Interviewer: The target is an SRPBCC family protein from Pseudomonadota: MALFETAARFDAPAPLVWSYVSWDGMPKLVEGGFFTSADFPAGPEIRPGALRRLSTPDGSFTERLEDYRAADFTYRYRMVDTGPFPLTDYEGIVAVTPAGSGCCLKFGHSATLIGLSAAEWETGWLAIEASVFDFIRRQTGG

The starting nanobody, numbered sequentially along its chain, is: DVQLQESGGGLVQAGGSLRLSCAASGSFSSFGMVGWWRQAPGKEREFVARIFSPDRIELADSVKGRFTISIDSAENTLALQMNRLKPEDTAVYYCFAANFLIYWGQGTQVTVSS

Backbone model:
Amino acid sequence: MALFETAARFDAPAPLVWSYVSWDGMPKLVEGGFFTSADFPAGPEIRPGALRRLSTPDGSFTERLEDYRAADFTYRYRMVDTGPFPLTDYEGIVAVTPAGSGCCLKFGHSATLIGLSAAEWETGWLAIEASVFDFIRRQTGG
Amino acid sequence: DVQLQESGGGLVQAGGSLRLSCAASGSFSSFGMVGWWRQAPGKEREFVARIFSPDRIELADSVKGRFTISIDSAENTLALQMNRLKPEDTAVYYCFAANFLIYWGQGTQVTVSS
């Protein structure tokens, strides 16, 4: 079981940062260039069992929502179609925590690696999420 | 399908300098992270230096103050300037670029003699 977590602080308030990373807000990240498309194959309703499909230049993957707590700015999901990623049993968490007038955004990841080293797993998430954090900062002023 | 090619390796005396370059078939600006790893004989690959954005550079503790990483956007090349080289810097140096999946170069040998 591989684990990896990234976090970044923002001057923007939690609800604003959340709007970019919430289940239905994630498609805004297509403007950042790290996703080429995003859609909801089972429709737009946000509930456990909802599906979100994301595409990257490396391929597409599909996520299933497992737990959604909008009032706490957090949700858990898993990949039901891992696409190009050589892994199984993937679970993810997104959390935004208020901190003074700003907030902290955290992405958590766990999976069983197949054909990826731990270093490659960590480097891949760092590559994606550094770009996501930078994009959100540009959009929110800090 | 991104192709990376390193150059600039060679033999140098301790205390000397080398500059490694990496050319890519696609733009380095299209990746969330680019950088350099190295592998010494009989050891696992280790992180050397990486760039997440023009504003954020990370270097391994063993090379801080001696190595500098940069991107030349006009030439689309990634460079590693290595100063005050030590015998323990002897390794094959690999360029990489990543968005999640990682693309590696084939490596260039750096040998530092005492």
């Amino acid at each position: 079981m591989a684990l990896f977590e990234t976090a970044a602080r923002f001057d923007a308030p939690a609800p604003l940062v959340w709007s970019y990373v919430s289940w239905d807000g994630m498609p805004k990240l297509v403007e950042g260039g790290f996703f080429t498309s995003a859609d909801f194959p089972a429709g737009p309703e946000i509930r456990p069992g909802a599906l979100r499909r994301l595409s990257t230049p490396d391929g597409s993957f599909t996520e299933r929502l497992e737990d959604y707590r909008a009032a706490d700015f957090t949700y858990r999901y898993r990949m039901v179609d891992t696409g190009p990623f050589p892994l199984t049993d993937y679970e993810g968490i997104v959390a935004v925590t208020p901190a003074g007038s700003g907030c902290c955004l955290k992405f958590g990841h766990s999976a069983t690696l197949i054909g990826l080293s731990a270093a490659e797993w960590e480097t891949g998430w760092l590559a994606i999420e550094a770009s996501v954090f930078d994009f959100i900062r540009r959009q929110t002023g800090g | 399908d991104v192709q990376l090619q390193e150059s600039g390796g060679g033999l140098v005396q301790a205390g000397g300098s080398l500059r490694l370059s990496c050319a890519a078939s696609g733009s380095f600006s299209s990746f969330g992270m680019v950088g350099w790893w190295r592998q010494a004989p009989g050891k696992e690959r280790e992180f050397v230096a990486r760039i997440f954005s023009p504003d954020r550079i990370e270097l391994a503790d063993s090379v801080k103050g001696r190595f500098t990483i940069s991107i030349d956007s006009a030439e689309n090349t990634l460079a590693l300037q290595m100063n005050r080289l030590k015998p323990e810097d002897t390794a094959v140096y690999y360029c990489f670029a990543a968005n999640f999946l990682i693309y590696w170069g084939q490596g260039t040998q750096v040998t530092v003699s005492s």

Designer: All structures here are modelled, so every effect on binding is a prediction rather than a measurement.

Interviewer: Binder F100, in CDR3, rests against target F85, L116, G124, W125 and I128. Would ordering F100I give me a better binder?

Designer: No, a worse one is predicted. It has no reliable placement on the target, perhaps because isoleucine cannot replace the ring's broad surface.

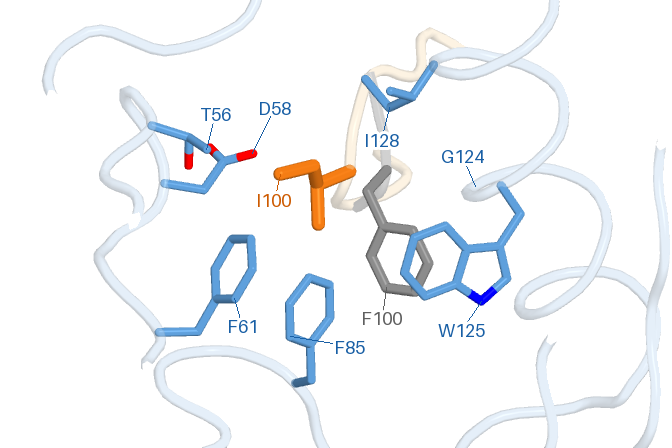
F100I near target F85, W125 and I128, with the old side chain gray, the new one orange and target residues blue. The close-ups each come from a single predicted structure, whose polar contacts are dashed; only those that persist from model to model count as bonds in the text.

Interviewer: Binder N99, also in CDR3, grazes target G124, A127 and I128. Does N99F compromise binding?

Designer: Yes, severely, in the prediction. No dependable complex emerges; a bulky ring may not fit so close to the target helix.

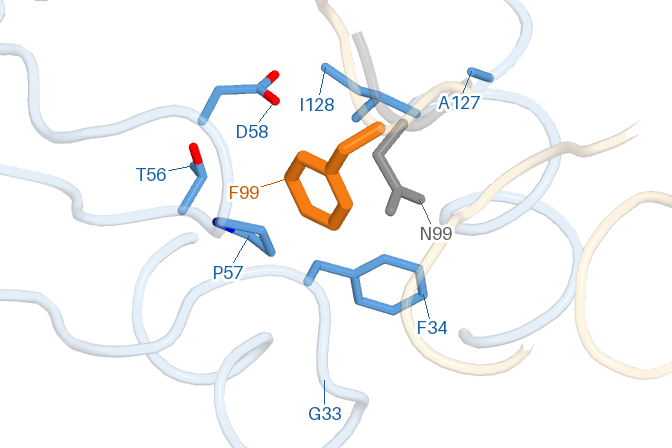
N99F with target F34, A127 and I128.

Interviewer: In CDR2, binder F52 lies against target L126 and A130. Does F52E retain less affinity?

Designer: No, predicted affinity is about the same, and F52 stays. Glutamate only skims A130. Binder P54 gains contact with target D134 while binder M33 loses target T123, so gains and losses may balance.

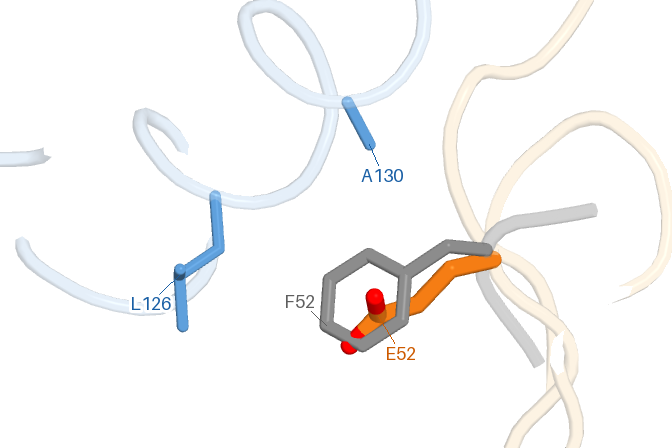
F52E with target L126 and A130.

Interviewer: Binder G32, in CDR1, brushes target A127 and S131. Would G32D give me a better binder?

Designer: No, it is predicted to be worse, with no trustworthy binding arrangement. Partly burying a negative charge here may be costly.

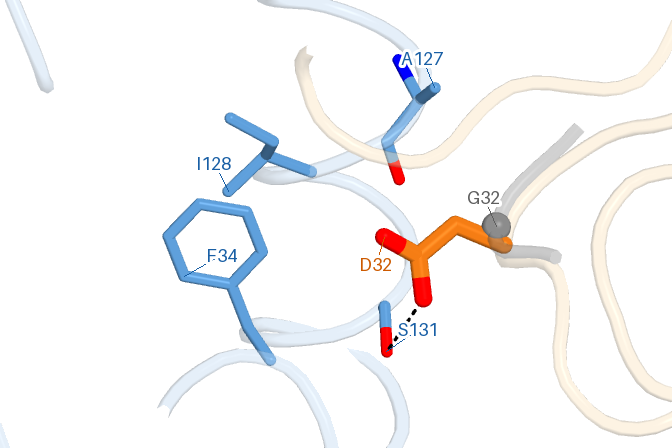
G32D with target F34, A127 and S131.

Interviewer: Does G32N, replacing the same lightly touching glycine, compromise binding?

Designer: No, it is a predicted improvement and becomes the parent for the next step. Asparagine settles against target A127, while binder F100 gains a backbone hydrogen bond to target D58 and loses target L116. A neutral amide plausibly adds contact without aspartate's charge.

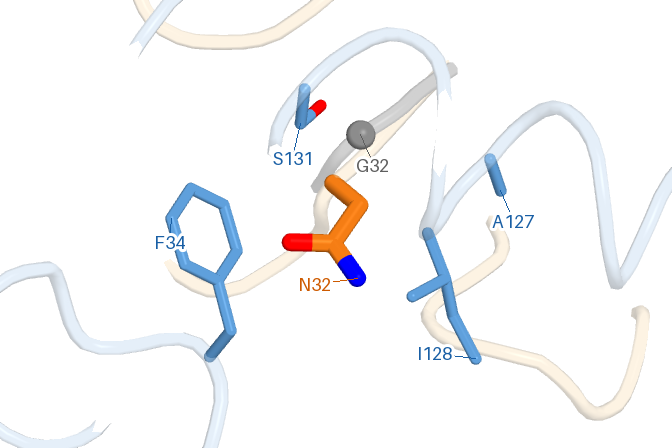
G32N with target F34, A127 and S131.

Interviewer: Binder F100 now has that bond, plus contacts with target F85, G124, W125 and I128. Does F100I retain less affinity than this parent?

Designer: Yes, less is predicted. Isoleucine meets target F61, F85 and I128, and binder I102 picks up target G124. Losing W125 and the bond to D58 probably outweighs the gains.

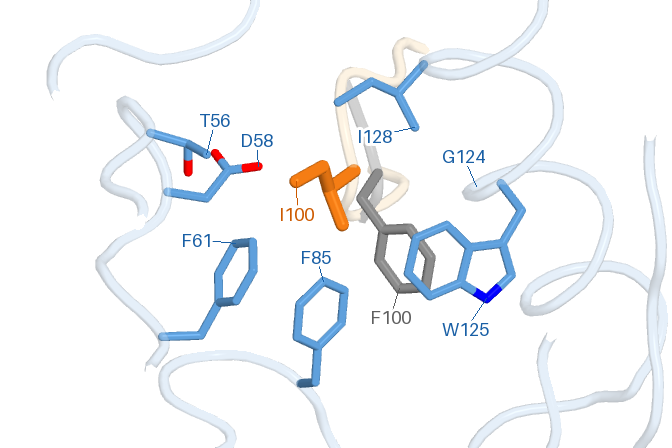
F100I with target D58, F61, F85 and W125.

Interviewer: Binder L101, in CDR3, touches target D58 and F85 and makes a backbone hydrogen bond to D58. Would ordering L101R get me a better binder?

Designer: No, a worse one is expected. Arginine still touches D58 but loses F85, and binder positions 100 and 101 both lose their bonds to D58. Leucine's nonpolar fit seems more useful than an opposite charge.

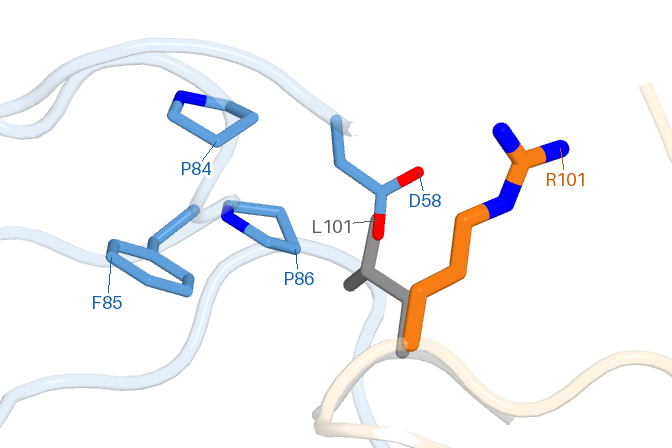
L101R with target D58 and F85.

Interviewer: Binder P54, in CDR2, makes no consistent target contact. Does P54S compromise binding?

Designer: No, modelled binding improves, and this becomes the parent. Serine touches and hydrogen-bonds to target D134. Binder S53 also bonds to target S131, and binder F100 regains target L116. The likely benefit is a hydrogen-bond donor for the carboxylate, which proline lacks.

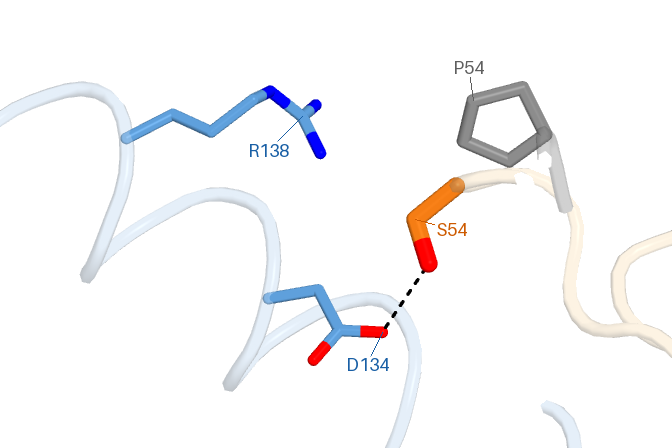
P54S with target D134 and R138.

Interviewer: Binder N32 sits against target A127, with a backbone hydrogen bond to target S131. Does N32Y retain less affinity?

Designer: Yes, the prediction is less. Tyrosine keeps both interactions, reaches target F34 and I128, and hydrogen-bonds to the F34 backbone. These contacts don't explain the decline.

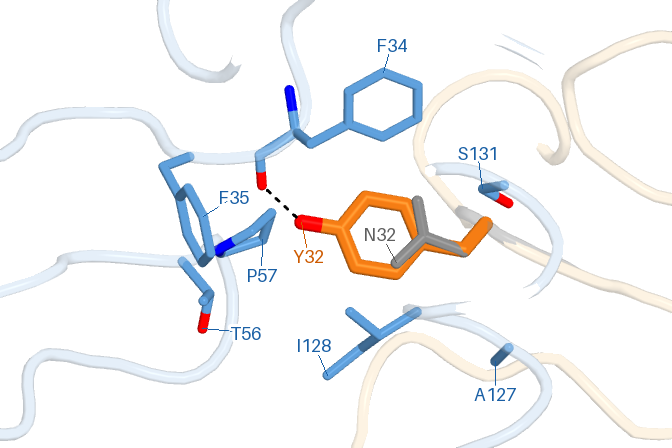
N32Y with target F34, A127, I128 and S131.

Interviewer: Binder I102, in CDR3, leans on target E120 and T123. Would I102V give me a better binder?

Designer: Yes, a better one is predicted, and it becomes the parent. Valine keeps both contacts, although binder S53 loses its bond to target S131. The smaller branched side chain may sit more comfortably against the helix, but the contacts alone don't show why.

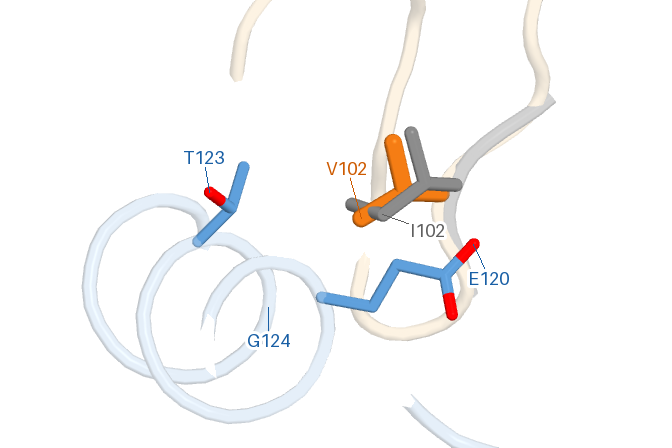
I102V with target E120 and T123.

Interviewer: With binder V102 now against target E120 and T123, does V102S compromise binding?

Designer: Yes, predicted binding falls sharply. Serine hardly reaches either residue. Binder S53 regains its bond to target S131, but binder M33 and R50 lose target T123 and L126 respectively, and binder W104 loses its hydrogen bond to target E120. Valine's nonpolar bulk may support the surrounding interface.

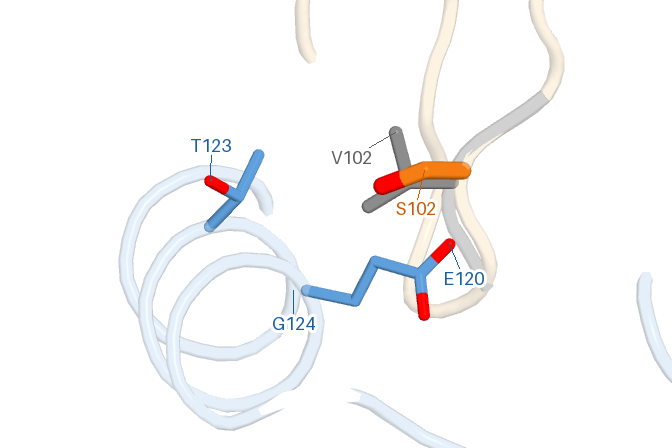
V102S with target E120 and T123.

Interviewer: In this parent, binder F100 contacts target F85, L116, G124, W125 and I128, and its backbone bonds to target D58. Does F100I retain less affinity here?

Designer: Yes, computed affinity drops again. Isoleucine contacts only target F61, F85 and I128. Binder N32 gains target I128 and binder S53 bonds to target S131, while binder R50 loses target L126. Those gains apparently cannot replace the ring.

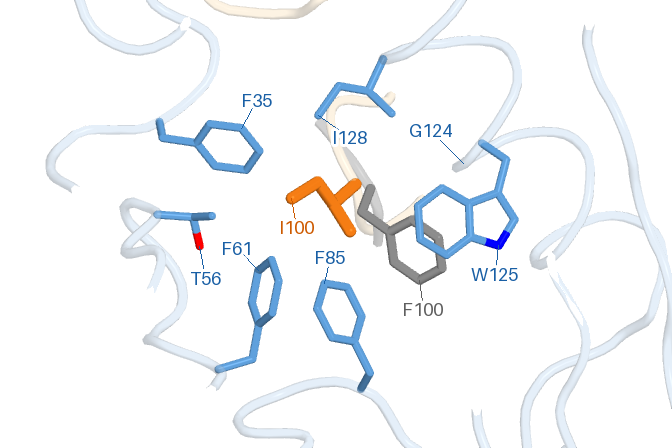
F100I with target F61, F85, W125 and I128.

Interviewer: Starting from those same phenylalanine contacts, would ordering F100Y give me a better binder?

Designer: No, a roughly equivalent one is predicted, so the parent stays. Tyrosine keeps target F85, W125 and I128, trading the other contacts and the D58 bond for target F35, T56 and F61. Binder R50 loses target L126. An aromatic ring reaching W125 may be what matters.

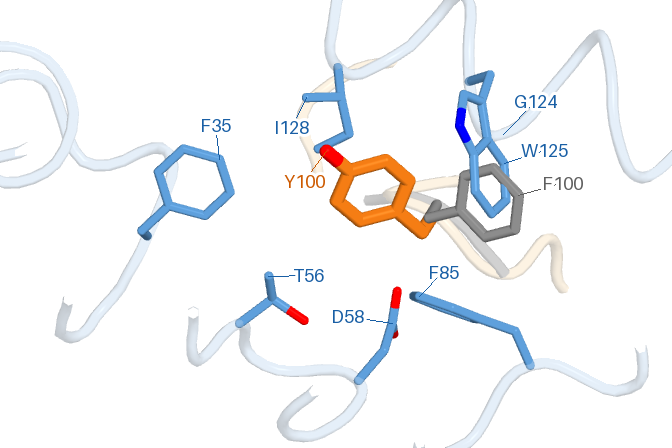
F100Y with target F35, T56, F85, W125 and I128.

Interviewer: Binder A98, in CDR3, just grazes target A127. Does A98H compromise binding?

Designer: Yes, the predicted loss is large. The variant cannot be placed with confidence, which may mean there is too little room for histidine.

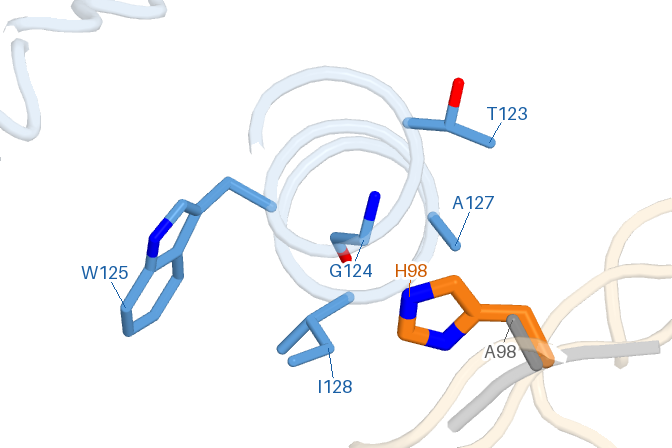
A98H with target T123, G124 and A127.

Interviewer: Binder F52 still lies against target L126 and A130. Does F52W retain less affinity?

Designer: Yes, it is expected to retain less. Tryptophan keeps both and adds target S131, but binder M33 and R50 both lose L126. The larger ring may disturb its neighbours.

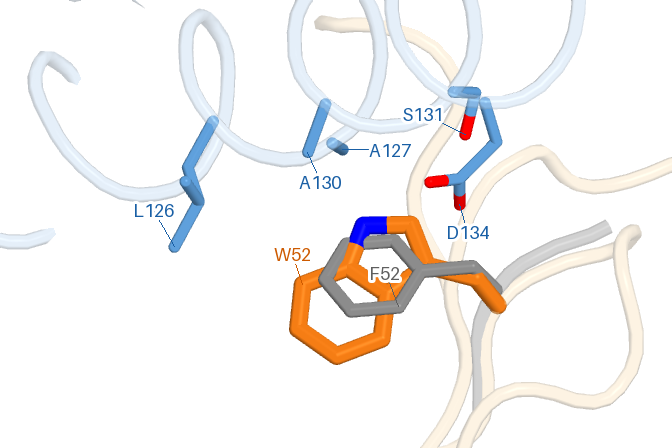
F52W with target L126, A130 and S131.

Interviewer: Binder N32 touches target A127 and bonds through its backbone to target S131. Would N32M give me a better binder?

Designer: No, a worse one, by prediction. Methionine contacts target F34 and A127 but loses the S131 bond. A compact, neutral polar side chain seems better suited here.

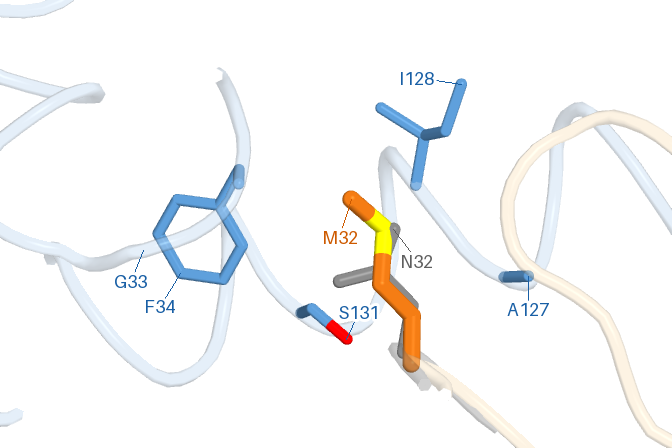
N32M with target F34, A127 and S131.

Interviewer: Which design comes out best overall?

Designer: The one carrying the substitutions G32N, P54S and I102V. It has a confidently modelled interface and is predicted to bind far better than the start: DVQLQESGGGLVQAGGSLRLSCAASGSFSSFNMVGWWRQAPGKEREFVARIFSSDRIELADSVKGRFTISIDSAENTLALQMNRLKPEDTAVYYCFAANFLVYWGQGTQVTVSS

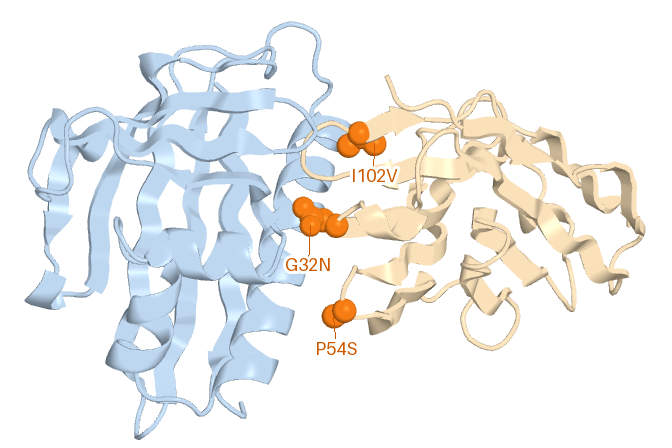
The whole final complex, with the target pale blue, the binder pale orange and side chains that differ from the start as orange spheres.

Interviewer: What does this target want from a binder?

Designer: The predictions favor nonpolar packing along its helix, with polar bonds around that patch. Binder M33, W37, R50, F52 and F96 together cover target A119, T123, L126, A127 and A130. Binder F100, L101 and Y103 hydrogen-bond to target loop residue D58, binder W104 bonds to target E120, and binder R56 forms a salt bridge with target D134.

On the binder, they favor phenylalanine or tyrosine at 100, leucine over arginine at 101, and compact, nonpolar valine at 102. Neutral asparagine suits 32, and serine at 54 offers a hydrogen bond to target D134. Position 52 tolerates glutamate as well as phenylalanine.

They argue against isoleucine at 100, tryptophan at 52, and aspartate, tyrosine or methionine at 32, even where contacts are added. The largest predicted losses come from serine at 102 and from putting rings at 98 or 99, so light contact should not be taken to mean spare room.